Mutating a nanobody against the ATP synthase epsilon chain

The target was the ATP synthase epsilon chain from Micrococcales: MAQLEVDLVDTDGTIWSGEARQVSAPASDGEIGILAGHTPVLSVLRHGEVRVIEAGGAVHRWSVEGGFLSVDGDQVTVVVDAAEAVAAGTSGR

The starting nanobody, numbered sequentially and not by an antibody scheme, was: EVQLVESGGGLVQAGGSLRLSCAASGFTSPTLIMGWYRQAPGKQRVVVASITDKGLTDYPDSVKGRFTISRDNAKNTVYLQMNSLKPEDTAVYYCAKVDYRGGKPRLHWGQGTQVTVSS

Folding the sequences together gives this model.
Amino acid sequence: MAQLEVDLVDTDGTIWSGEARQVSAPASDGEIGILAGHTPVLSVLRHGEVRVIEAGGAVHRWSVEGGFLSVDGDQVTVVVDAAEAVAAGTSGR
Amino acid sequence: EVQLVESGGGLVQAGGSLRLSCAASGFTSPTLIMGWYRQAPGKQRVVVASITDKGLTDYPDSVKGRFTISRDNAKNTVYLQMNSLKPEDTAVYYCAKVDYRGGKPRLHWGQGTQVTVSS
């Protein structure tokens, strides 16, 4: 089964890398959602949230100030100036 | 040694045009994603154009319709055509490339080229 290969990067290097079934990001004209088999795309990102959902269901979120997202051949590359991990994965614990 | 070398900056009057060039050399992995950023005095560096090796492009609304990015894959060179320049476009413009050396991608910038638009 095809899945996405995701790299989230900044000037210091890779913030997160892994396999995912879905990536969503704050494109300038609205949220963009990427699944395996998506056509090639390049989108400039606004301030907002990048989400990565792993095949096993784990969800990773980052608040980003902007950047861009590239998709080609199930490779997703998200390049940001800064990203801050969102602690929402700790359901009130 | 990896290098991104920008050229083509200068002083231009409002309404004018400039064409920037950026040559990439020394990289061992293919150049898949390149772009242009700018940094105005006292502000953060922001993206103003991006391009993939397959020719996809995107721009923020502030320059859309005025700036055009293009690339020559054979020369590992990217260009930024800037038309209808405004004083607000005054900034240092940086070429940028995502580098996949060692399997851990990271963003590289060049040294920048100054663009000054006088009113």

All structures and outcomes described here were predicted, and none came from a binding measurement.

The first mutant, T to S at position 52 in CDR2, scored about level with the starting design, which remained the baseline. The threonine had rested against target L42, whereas serine, a methyl group smaller, only grazed it. That small hydrophobic contact apparently counted for little.

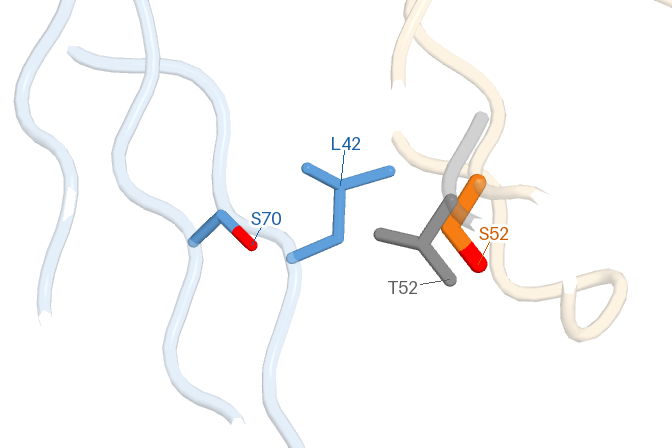
T to S at position 52, with the old side chain in gray, the new one in orange and target L42 and S70 in blue. These views use one predicted model apiece and draw its polar contacts as dashes; the text counts only contacts that most of the models share.

K to R at position 54 in CDR2 made no real difference in silico and was not kept. Both side chains lay against target D72 and formed a salt bridge with it. Arginine also reached target P40, and binder Y37 picked up target F68, but these additions brought no evident benefit.

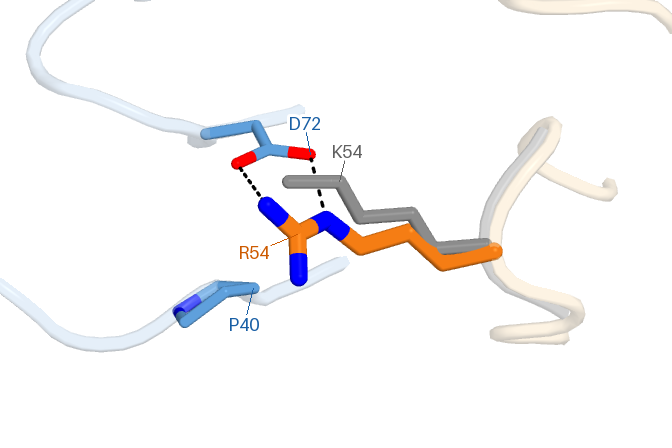
K to R at position 54, with target P40 and D72.

P to K at position 105 in CDR3 was expected neither to help nor to hurt, so proline stayed. It had packed against target D7 and V9. Lysine kept the D7 contact and the backbone hydrogen bond to target T14, lost V9, and added a salt bridge to D7 and a hydrogen bond to target T77. The polar gains may have been offset by the cost of desolvating and ordering a flexible side chain.

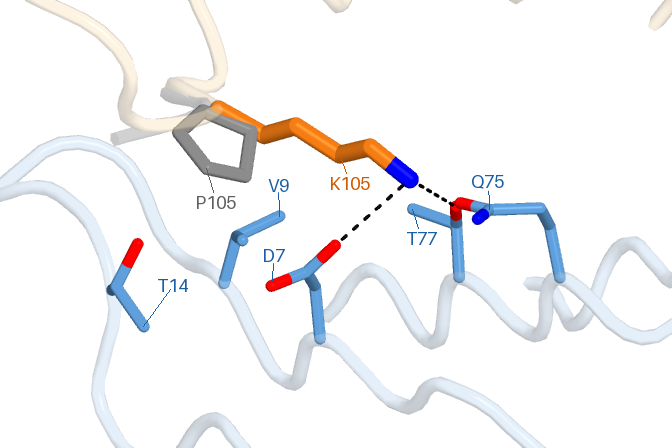
P to K at position 105, with target D7, V9, T14, Q75 and T77.

With K to A at position 104 in CDR3, the nanobody was about as likely to bind, by the model, and the baseline stood. Lysine and alanine each only brushed target T14, so in this pose there seemed little to lose.

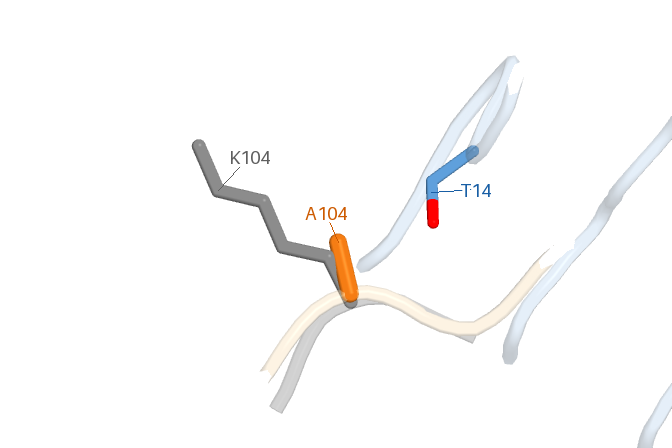
K to A at position 104, with target T14.

S to I at position 50 in CDR2 far outperformed the baseline in silico and was carried forward. Serine already touched target L42 and F68, and isoleucine had the same partners. The likely difference was the quality of the contact: a small hydroxyl is a poor match for a leucine and a phenylalanine, while a branched hydrocarbon can cover them and exclude water. CDR3 also adjusted, with binder P105 gaining target T77 and binder L107 losing both its backbone hydrogen bond to target D10 and its packing against target T11.

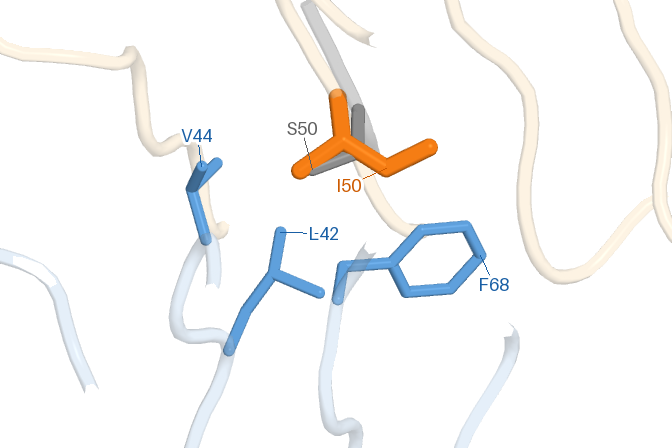
S to I at position 50, with target L42, V44 and F68.

On the new I50 baseline, T to S at position 57 in CDR2 scored much the same and was dropped. Either residue only skimmed target L42, suggesting that the threonine methyl did little at the interface.

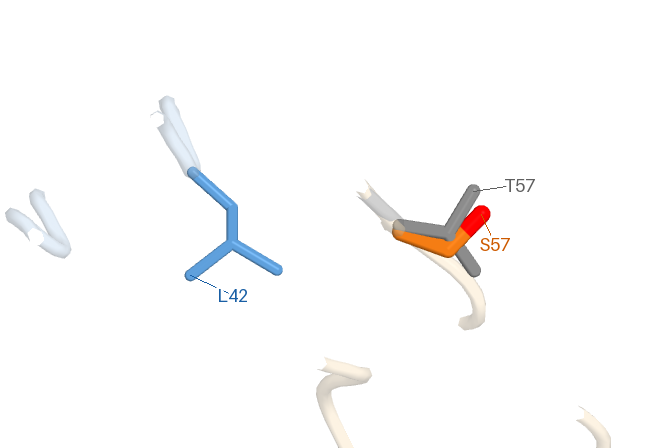
T to S at position 57, with target L42.

K to R at position 104 left the predicted stability of the complex essentially unchanged, and lysine was retained. In this baseline the lysine made a hydrogen bond to target S17, and arginine preserved both that bond and the positive charge.

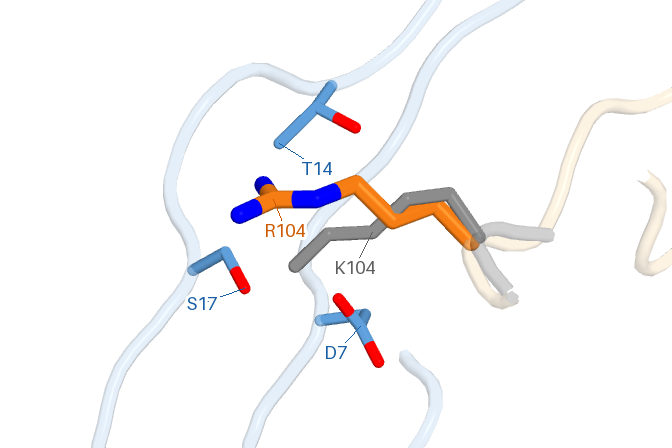
K to R at position 104, with target D7, T14 and S17.

V to L at position 98 in CDR3 performed on a par with the baseline in silico and was set aside. Valine made only glancing contact with target F68 and V79. The longer leucine settled against V79, but that added packing appeared too modest to matter.

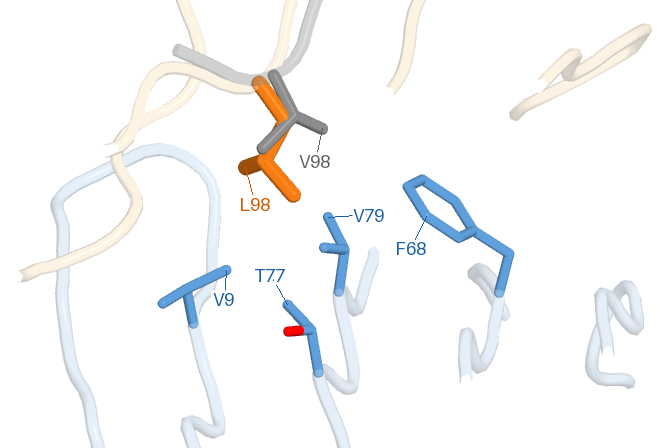
V to L at position 98, with target V9, F68, T77 and V79.

L to Y at position 107 in CDR3 was predicted to destabilize the complex severely and was rejected. Leucine had scarcely reached target V79, while tyrosine pressed against target D10, T11 and V79, and binder V47 and I50 both gained target V44. The added contacts did not explain the loss. Possibly the bulky ring strained the loop or screened the D10 carboxylate from water without compensation.

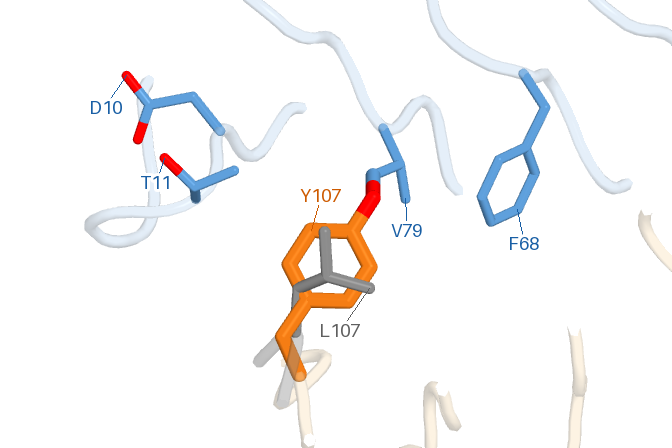
L to Y at position 107, with target D10, T11, F68 and V79.

T to I at position 57 scored close to the baseline and was not adopted. Isoleucine stayed at the fringe of target L42, as threonine had, so its extra hydrophobic surface probably went largely unused. Binder V47 gained contact with target V44, to no apparent effect.

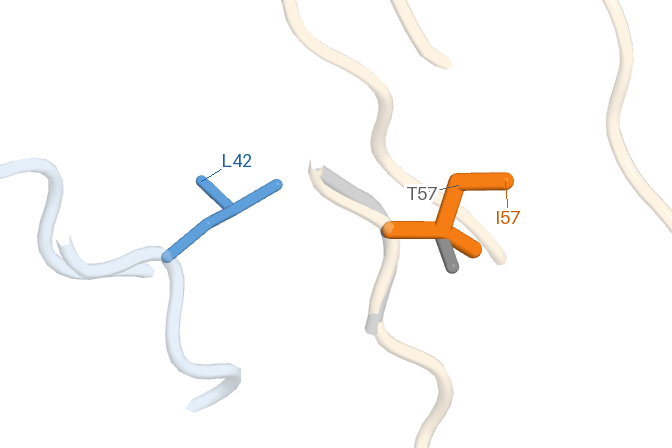
T to I at position 57, with target L42.

T to R at position 52 left the nanobody no more or less likely to bind, by the model, and threonine stayed. Arginine gave up the packing against target L42, lay along target D72, and hydrogen-bonded to target S70 and the backbone of target V71. Binder L56 meanwhile lost target V41. This looked like an even trade of hydrophobic contacts for polar ones.

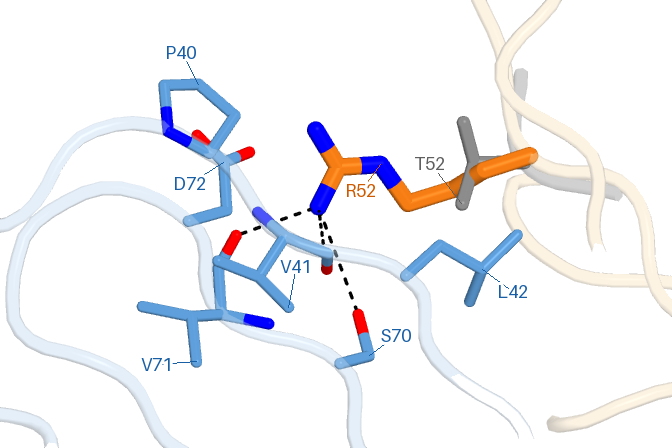
T to R at position 52, with target P40, V41, L42, S70, V71 and D72.

D to L at position 58 in CDR2 scored far below the baseline and was discarded. Aspartate had sat against target S43 and V44 and hydrogen-bonded to the V44 backbone. Leucine touched both and added target L42 and F68, but its side chain could not make that bond. Elsewhere, binder P60 lost target V44, and binder P105 exchanged packing against target T77 for a backbone hydrogen bond to target T14. Most plausibly, the aspartate had anchored this part of the interface, and leucine left a target backbone group covered but without a partner.

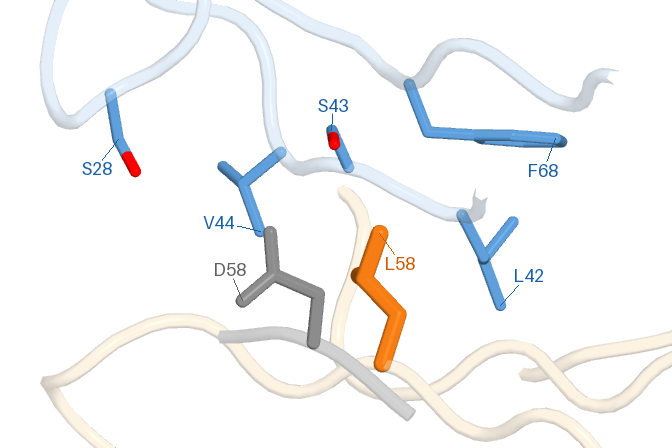
D to L at position 58, with target S28, L42, S43, V44 and F68.

L to Y at position 32 in CDR1 outperformed the baseline in silico, and Y32 joined I50 in the new baseline. Neither leucine nor tyrosine made a persistent contact with the target, although binder I50 now reached target V44. That contact had also appeared in the much poorer Y107 mutant, so it was not a sufficient explanation. An indirect effect on the shape of the binding loops was one possibility.

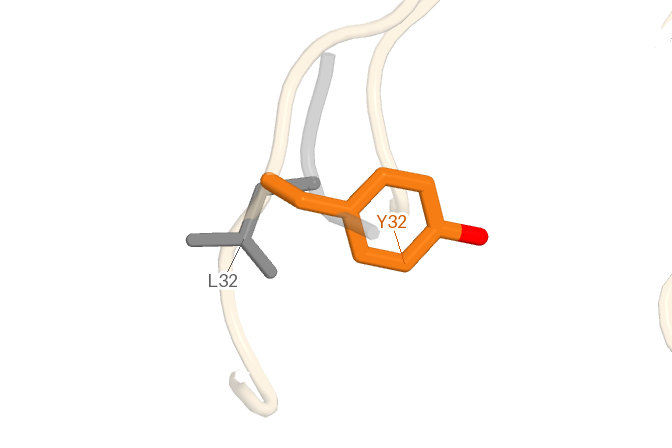
L to Y at position 32, with no target residue near enough to be drawn.

Y to F at position 59 in CDR2 was predicted to be neutral against this baseline and was not kept. Both rings only grazed target V44, and the hydroxyl seemed dispensable.

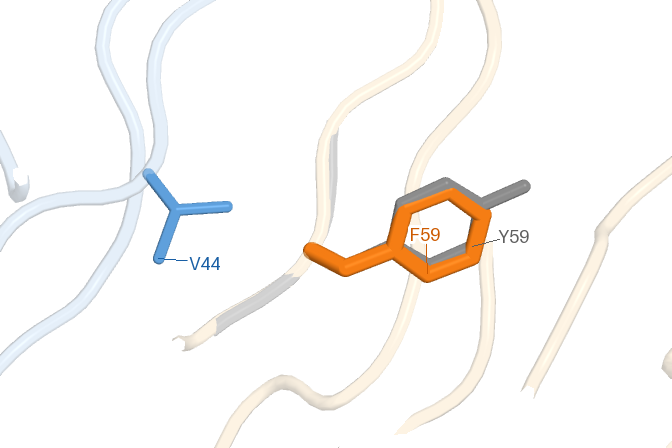
Y to F at position 59, with target V44.

Y to I at position 59 scored about the same as the baseline, so tyrosine remained. Isoleucine had the same marginal contact with target V44, which suggested that the interface did not depend on the aromatic ring either.

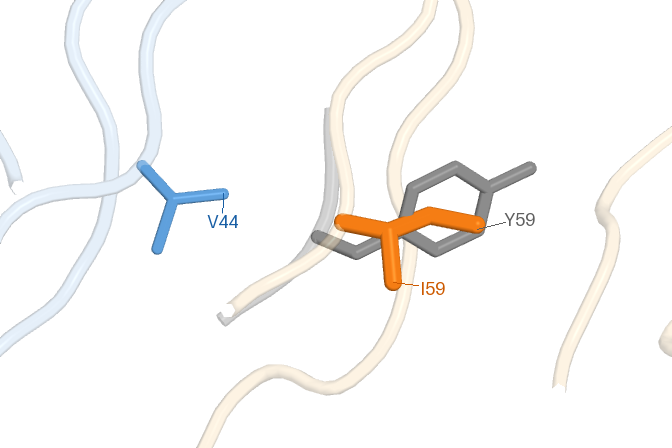
Y to I at position 59, with target V44.

T to K at position 31 in CDR1 had no appreciable effect in silico and was left out. Threonine lightly touched target D72, and lysine brushed both D72 and target Q75. No salt bridge formed, which may be why a positive charge near the acid did not help.

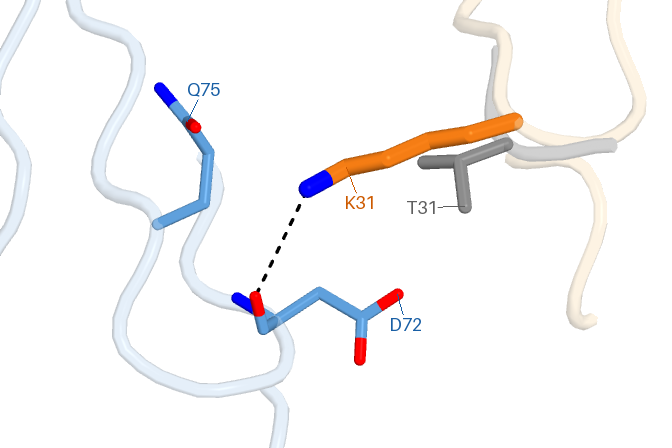
T to K at position 31, with target D72 and Q75.

T to M at position 57 was expected to make little difference and was not retained. Despite its length and flexibility, methionine engaged target L42 no more closely than threonine had.

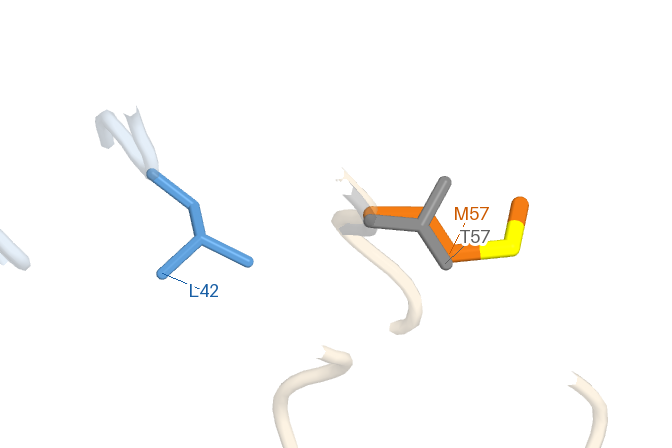
T to M at position 57, with target L42.

T to V at position 57 roughly matched the baseline in silico, leaving it in place. Valine swapped the hydroxyl for a methyl and kept the same faint contact with target L42. With serine, isoleucine and methionine equally neutral, this side chain probably lay outside the working interface.

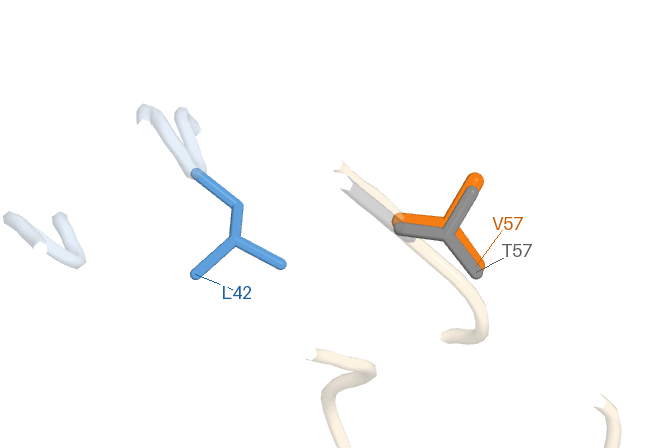
T to V at position 57, with target L42.

The best design carried S to I at position 50 and L to Y at position 32. It scored far above the start, and its interface was predicted with confidence. Its sequence was: EVQLVESGGGLVQAGGSLRLSCAASGFTSPTYIMGWYRQAPGKQRVVVAIITDKGLTDYPDSVKGRFTISRDNAKNTVYLQMNSLKPEDTAVYYCAKVDYRGGKPRLHWGQGTQVTVSS

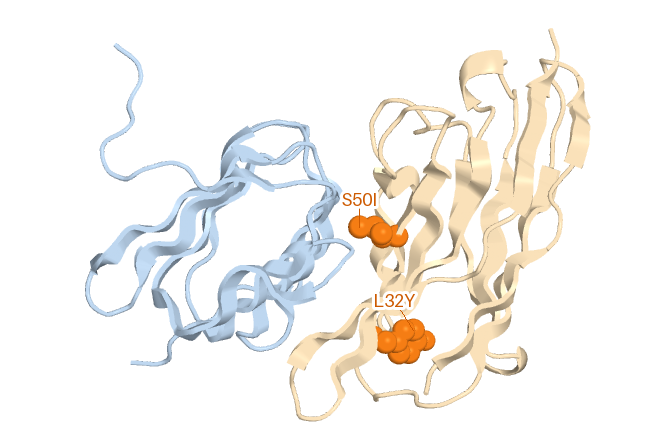
The whole final complex, with the target in pale blue, the binder in pale orange and the mutated side chains I50 and Y32 as orange spheres.

Overall, the predictions favored a binder that covered the hydrophobic strand residues L42, V44 and F68 of the target with aliphatic side chains. Binder I50 touched all three, supported by binder I33 on target F68, L56 on target P40, V41 and L42, and P60 on target V44. Beside this patch they favored aspartate at binder position 58, able to hydrogen-bond to the target V44 backbone. Tyrosine was preferred to leucine at binder position 32, away from direct contact.

Around that core, binder K54 and K104 formed salt bridges with target D72 and D7 respectively, binder Y100 hydrogen-bonded to target T77, and binder L107 and W109 rested on target T11. The substitutions tried at binder positions 31, 52, 54, 57, 59, 98, 104 and 105 were tolerated but gained nothing. The changes to avoid were a hydrophobic replacement such as leucine at 58 and a bulky ring such as tyrosine at 107. Both touched more of the target, yet both were predicted to weaken binding greatly.